The target is Sigma-70 region 2 from Eubacteriales.

Target sequence: MEDILSVPQTYTEYELEEITPIINKWLLTLSKKEQALFILRYWQGESVKSIAKQWNTSSNKLSGKLFRLRNNLKQALEKEGIFL

Starting minibinder: MSDEDERDERLIRLIERLAKVGEETGQPEAIAALIGMLVDIRGNPSPRVRRAFRRAKRKLAEQ

The predicted pose of the binder on its target:
């Protein structure tokens, strides 16, 4: 089987098997608090306001953290050839 | 066709493949969460991407 990394078609194909490992590896680079924030927001579907209330902090602060985390993940995906 | 149209087509195909995986693996909530995250990362979704996202969510919610 040909190595997909050696094929020049980086903008045409994504697979769940390619994206999930990148996201999981990226999550492991985060602090435990950052992991919890991202998981609460995206896997448990909690609103930023709900998390802010639960953590006794401001929605603006958490929104800023999430914005930075999303950009960081976007860069990790682009490093692997995945452009969203 | 523009670069944005190509990016939209790629994202739409990814959304559709993920929705199918969510149905086949019995993990509709987890996959719906992943799809929402990818759309958020892209930001400012076009009408085509929004339609694909809504379609995928509806399909996964029917599981």
């Amino acid at each position: 089987m040909e190595d997909i990394l050696s094929v020049p078609q980086t903008y045409t194909e994504y697979e769940l098997e390619e994206i999930t490992p990148i996201i999981n590896k990226w999550l492991l680079t985060l602090s435990k608090k950052e992991q919890a924030l991202f998981i609460l927001r995206y896997w448990q579907g909690e609103s930023v306001k709900s998390i802010a209330k639960q953590w006794n902090t401001s929605s603006n602060k958490l929104s800023g953290k999430l914005f930075r985390l999303r950009n960081n993940l976007k860069q990790a995906l682009e490093k692997e050839g995945i452009f969203l | 066709m523009s670069d944005e149209d190509e990016r939209d087509e790629r994202l739409i195909r990814l959304i559709e493949r993920l929705a199918k995986v969510g149905e086949e693996t019995g993990q509709p909530e987890a996959i719906a969460a992943l799809i929402g995250m990818l759309v958020d990362i892209r930001g400012n979704p076009s009408p085509r991407v929004r339609r694909a996202f809504r379609r995928a969510k509806r399909k996964l919610a029917e599981q």

Every structure and outcome here is a computed prediction, not a laboratory measurement.

Q: Round 1. True or false: E6I barely changes the starting design's predicted binding.

A: True. Neither glutamate nor isoleucine at this site in the binder's first helix holds a steady target contact. Packing against target Tyr14 and Ile23 is lost elsewhere, at no evident cost. The starting design remains the current lead.

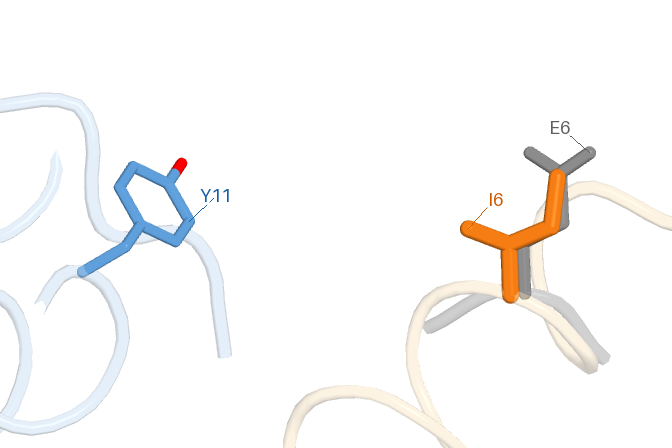
E6I near target Tyr11, with the old side chain gray, the new one orange and target residues blue. In every panel, a dashed line is a polar contact in that particular model; the description keeps to bonds found in a majority of the models.

Q: Round 2. Is predicted binding lost with E29R?

A: No, it's preserved. Binder position 29, in the second helix, has no lasting target contact before or after, which may be why it tolerates a charge reversal. The lead is unchanged.

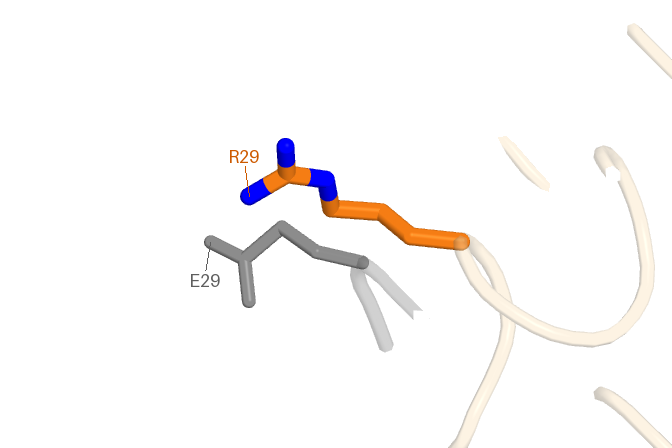
E29R, with no target residue close enough to draw.

Q: Round 3. Which way does predicted affinity move with L11F?

A: Sharply upward. Binder Leu11, in the first helix, had no steady partner, whereas phenylalanine packs against the target's last residue, Leu84. The larger ring probably reaches hydrophobic surface that leucine could not. Binder Ile41 also gains contact with target Arg70. This becomes the current lead.

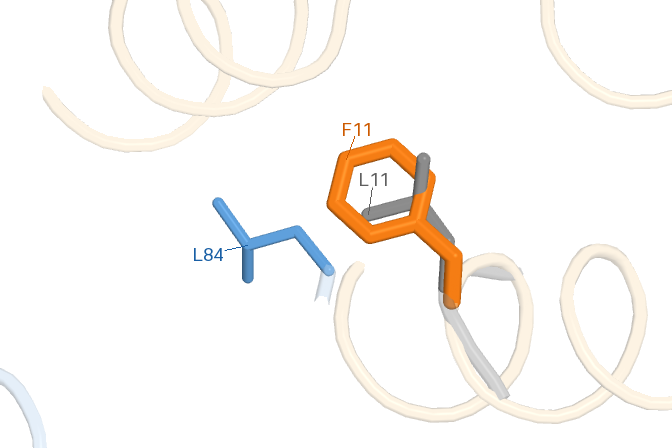
L11F beside target Leu84, with the old binder laid onto the new pose.

Q: Round 4. With Q27F and R42D together, is predicted binding stronger or weaker?

A: Much weaker, so both are dropped. Binder loop position 27 makes no steady contact either way. Binder Arg42, in the second helix, packed against target Leu84 and hydrogen-bonded to its backbone; the short, negative aspartate does neither. The binder shifts, losing contacts with target Trp43 and Leu73 while gaining others through its first helix. Losing Arg42 is the likelier cause, though this pair cannot prove it.

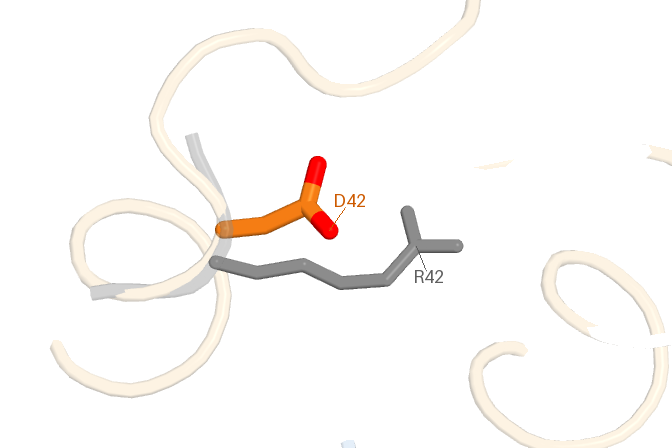
R42D, with the old binder laid onto the new pose and no target residue close enough to draw.

Q: Round 5. Is L34D predicted to improve on the current lead?

A: No, they are roughly equal, and the lead stays. Binder Leu34, in the second helix, only grazed target Leu16 and Ile23, and aspartate grazes target Trp43 in a shifted pose. A position this marginal can apparently accept a charge.

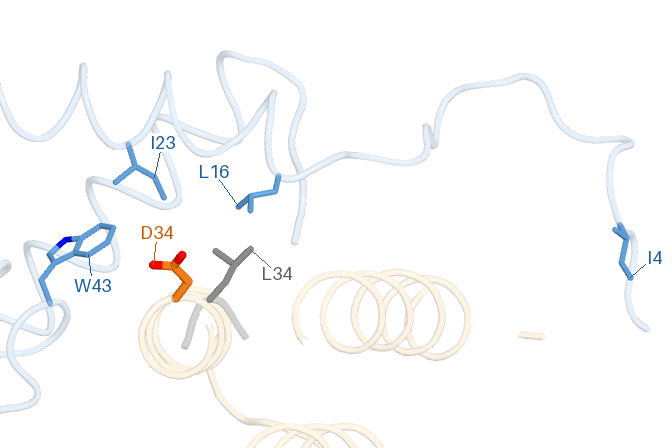
L34D with target Ile4, Leu16, Ile23 and Trp43.

Q: Round 6. Does combining R7E and F11Y gain or lose predicted affinity?

A: It loses a great deal, and neither is kept. Glutamate removes the like-charge pairing of binder Arg7 with target Lys74 but forms no steady contact itself. Binder Tyr11 still rests on target Leu84. The binder shifts, however: its Met37 leaves target Trp43, its Ile41 leaves Leu73 and its Arg42 stops packing on Leu84, despite new contacts elsewhere. Tyrosine's hydroxyl may suit a hydrophobic site poorly, but either mutation could be responsible.

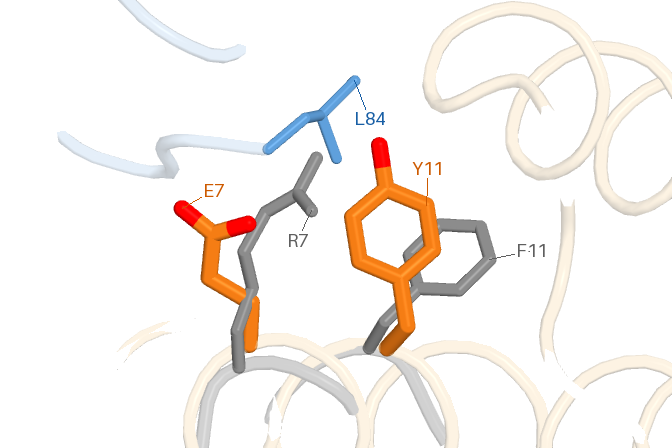
F11Y and R7E with target Leu84, the old binder laid onto the new pose.

Q: Round 7. True or false: I41L changes predicted binding very little.

A: False; it deteriorates greatly, and the lead keeps Ile41. Both side chains, in the binder's second helix, touch target Arg70, Leu73, Lys74 and Leu84, so the contacts alone don't explain it. The pose shifts, suggesting that leucine, which branches farther from the backbone, fits differently.

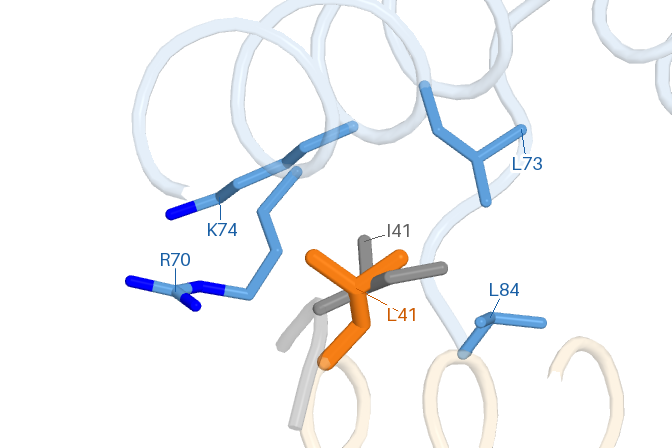
I41L among target Arg70, Leu73, Lys74 and Leu84.

Q: Round 8. Is predicted binding lost with K20R plus G36T?

A: No, it's gained, and both enter the lead. Binder position 20 stays positive and without a steady partner. In the second helix, Thr36 brushes target Tyr42, where glycine had no lasting contact. That light touch hardly explains the gain, and neither mutation can be credited alone.

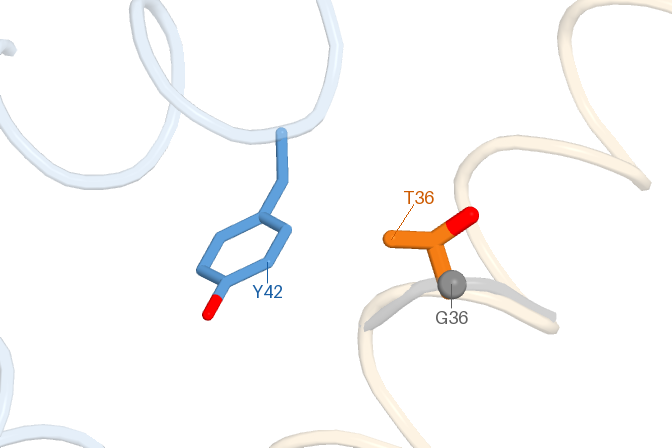
G36T beside target Tyr42.

Q: Round 9. Which way does predicted affinity move with R17K and M37Q?

A: Steeply downward, with no reliable bound arrangement emerging, so both are discarded. In the lead, binder Arg17 forms salt bridges with target Glu13 and Glu15, while binder Met37 nestles against target Ile23, Phe38, Tyr42 and Trp43. Polar glutamine probably suits that oily patch badly, though lysine's shorter reach may also matter.

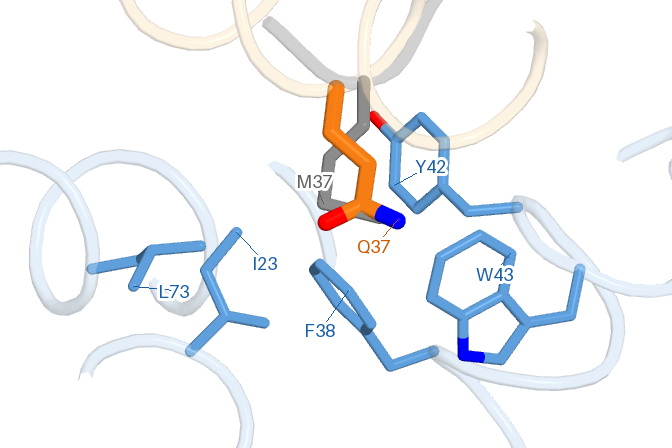
M37Q with target Ile23, Phe38, Tyr42, Trp43 and Leu73.

Q: Round 10. With L34Y and M37F, is predicted binding stronger or weaker?

A: Far weaker, and the lead stands. Binder Tyr34 hydrogen-bonds to target Thr20, and binder Phe37 keeps methionine's partners while adding target Leu73. Yet the salt bridge to target Glu15 disappears, as do binder Leu14's packing on target Ile19 and binder Leu38's on target Leu84. The bulky rings may crowd the interface, but their effects cannot be separated.

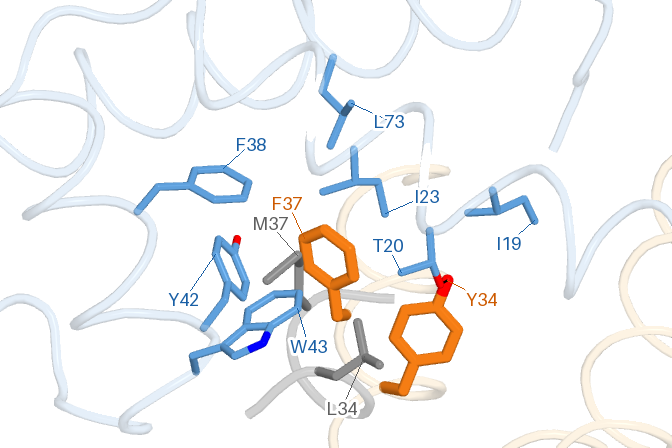
M37F and L34Y with target Ile19, Thr20, Ile23, Phe38, Tyr42, Trp43 and Leu73.

Q: Round 11. Is T25N a predicted improvement on the current lead?

A: No, it is about level and is not kept. One small polar side chain replaces another in the binder's first helix, and neither steadily engages the target.

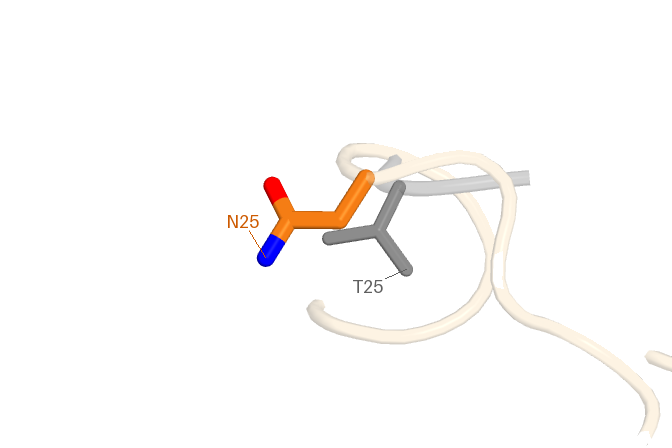
T25N, with no target residue within drawing range.

Q: Round 12. Does pairing R10E with D40E gain or lose predicted affinity?

A: It loses affinity, and both are set aside. Binder Glu40 retains aspartate's hydrogen bond and packing with target Tyr42 and adds salt bridges to target Arg41 and Arg70. Binder Glu10 gives up arginine's faint contact with target Phe83. The contacts don't account for the decline, though a negative charge at position 10 might be unwelcome near the target's acidic loop.

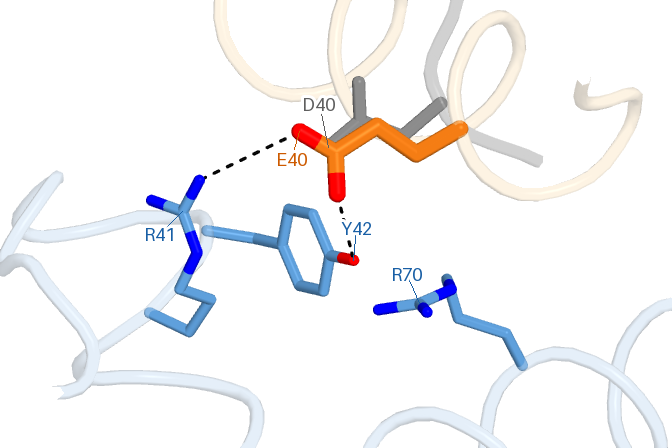
D40E with target Arg41, Tyr42 and Arg70.

Q: Round 13. True or false: R42Q leaves predicted binding nearly unchanged.

A: False; it declines, so binder Arg42 stays. Glutamine still packs against target Leu84 but loses the hydrogen bond to its backbone, and extra packing elsewhere does not compensate. Together with round 4, this suggests that arginine's reach and positive charge suit the target's chain end.

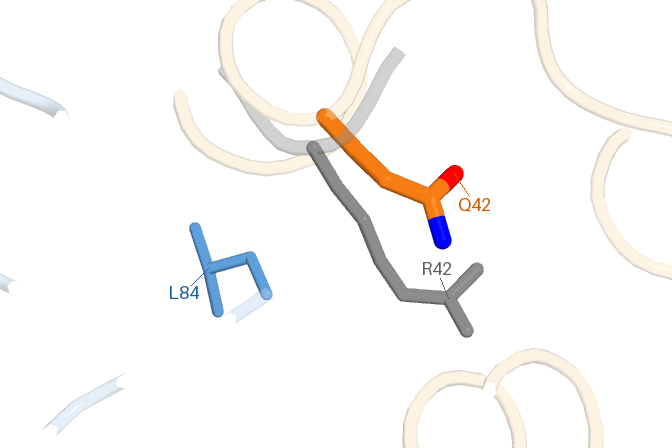
R42Q beside target Leu84.

Q: Round 14. Is predicted binding lost with R10Y?

A: No, it holds, and the lead is unchanged. Binder Arg10, in the first helix, only skimmed target Phe83, while tyrosine lies against target Tyr11 and Glu13. Binder Arg17 loses its salt bridge to target Glu15, perhaps offsetting the new packing.

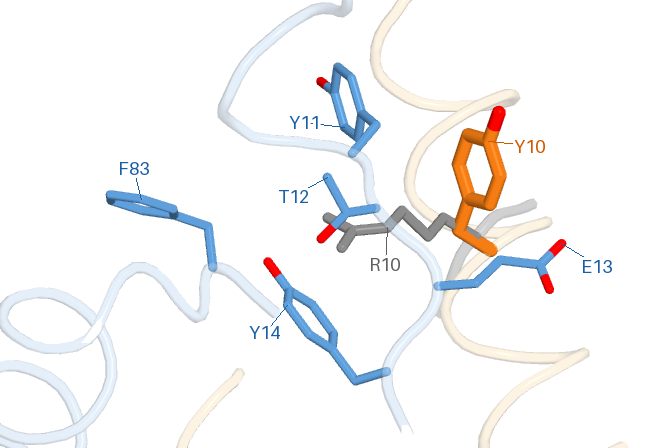
R10Y with target Tyr11, Thr12, Glu13, Tyr14 and Phe83.

Q: Round 15. Which way does predicted affinity move with R10N?

A: It stays put, as does the lead. The small, neutral asparagine trades a glancing contact with target Phe83 for packing on target Thr12. The binder apparently needs neither length nor positive charge here.

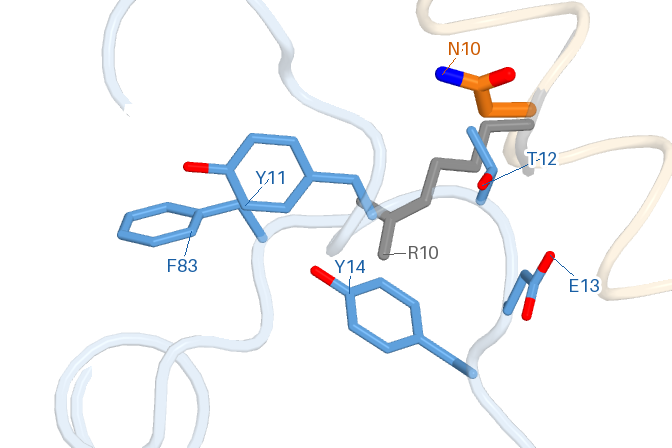
R10N with target Tyr11, Thr12, Glu13, Tyr14 and Phe83.

Q: Round 16. With I41V, is predicted binding stronger or weaker?

A: Stronger, making this the current lead. Binder Val41 keeps isoleucine's contacts with target Leu73, Lys74 and Leu84 and also meets Arg70. Binder Arg10 gains a hydrogen bond to target Phe83's backbone, while binder Leu38 leaves target Leu84. Given leucine's result, the site seems to prefer branching next to the backbone, as in isoleucine and valine, with the smaller one seating better.

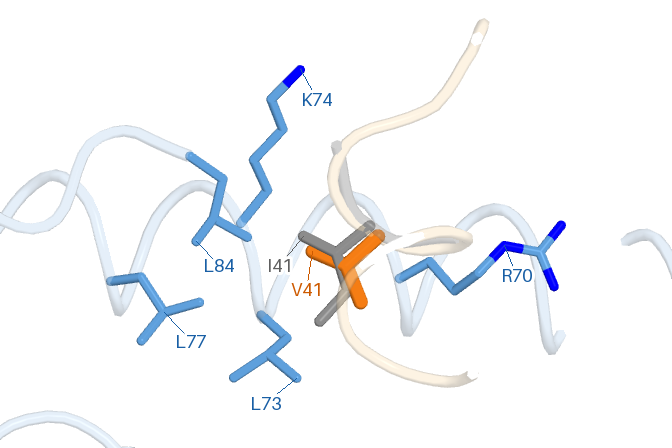
I41V among target Arg70, Leu73, Lys74, Leu77 and Leu84.

Q: Round 17. Is V21A predicted to improve on the current lead?

A: No, it is roughly equal and is not adopted. Binder Val21, in the first helix, just reaches target Leu16, and alanine lightly touches both Leu16 and Thr12. There was probably little packing to lose.

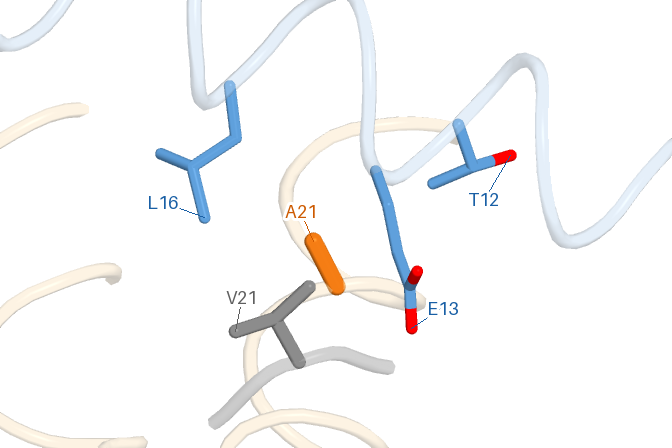
V21A with target Thr12, Glu13 and Leu16.

Q: Round 18. Does R10M gain or lose predicted affinity?

A: Neither; affinity is conserved, and the lead stays. Methionine cannot form binder Arg10's hydrogen bond to target Phe83's backbone and packs on target Tyr11 instead. That bond appears dispensable.

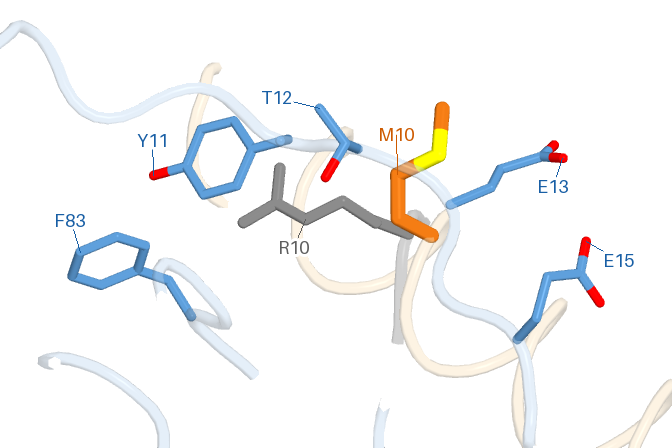
R10M with target Tyr11, Thr12, Glu13, Glu15 and Phe83.

The best design comes from round 16 and carries L11F, K20R, G36T and I41V. It is predicted to bind far better than the start, with a confidently modelled interface.

Final sequence: MSDEDERDERFIRLIERLARVGEETGQPEAIAALITMLVDVRGNPSPRVRRAFRRAKRKLAEQ

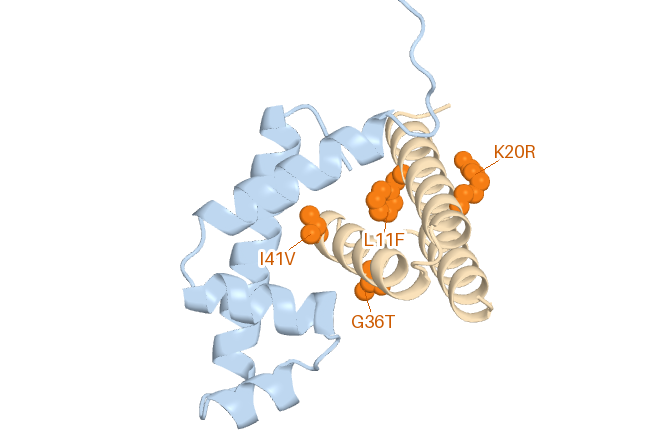
The final complex, with the target pale blue, the binder pale orange and side chains that differ from the start as orange spheres.

The predictions favor a binder that covers the target's hydrophobic surfaces with closely fitting side chains. Around target Leu84, that means phenylalanine at binder position 11, valine at 41 and arginine at 42, which also hydrogen-bonds to the target's backbone. Binder Met37 sits against target Ile23, Phe38, Tyr42 and Trp43, with binder Asp40 hydrogen-bonding to Tyr42. On the binder's first helix, Leu14 and Leu18 cover target Ile19 and Leu16, and Arg17 pairs with target Glu15. Binder Arg20 and Thr36 help as a pair, while positions 6, 10, 21, 25, 29 and 34 tolerate the single mutations tried.

The predictions disfavor leucine at binder position 41 and glutamine at 42. Aspartate at 42, tyrosine at 11, glutamine or phenylalanine at 37 and glutamate at 10 or 40 are also suspect, though each was tried only alongside another mutation. Added contacts or salt bridges alone do not ensure better predicted binding to this target.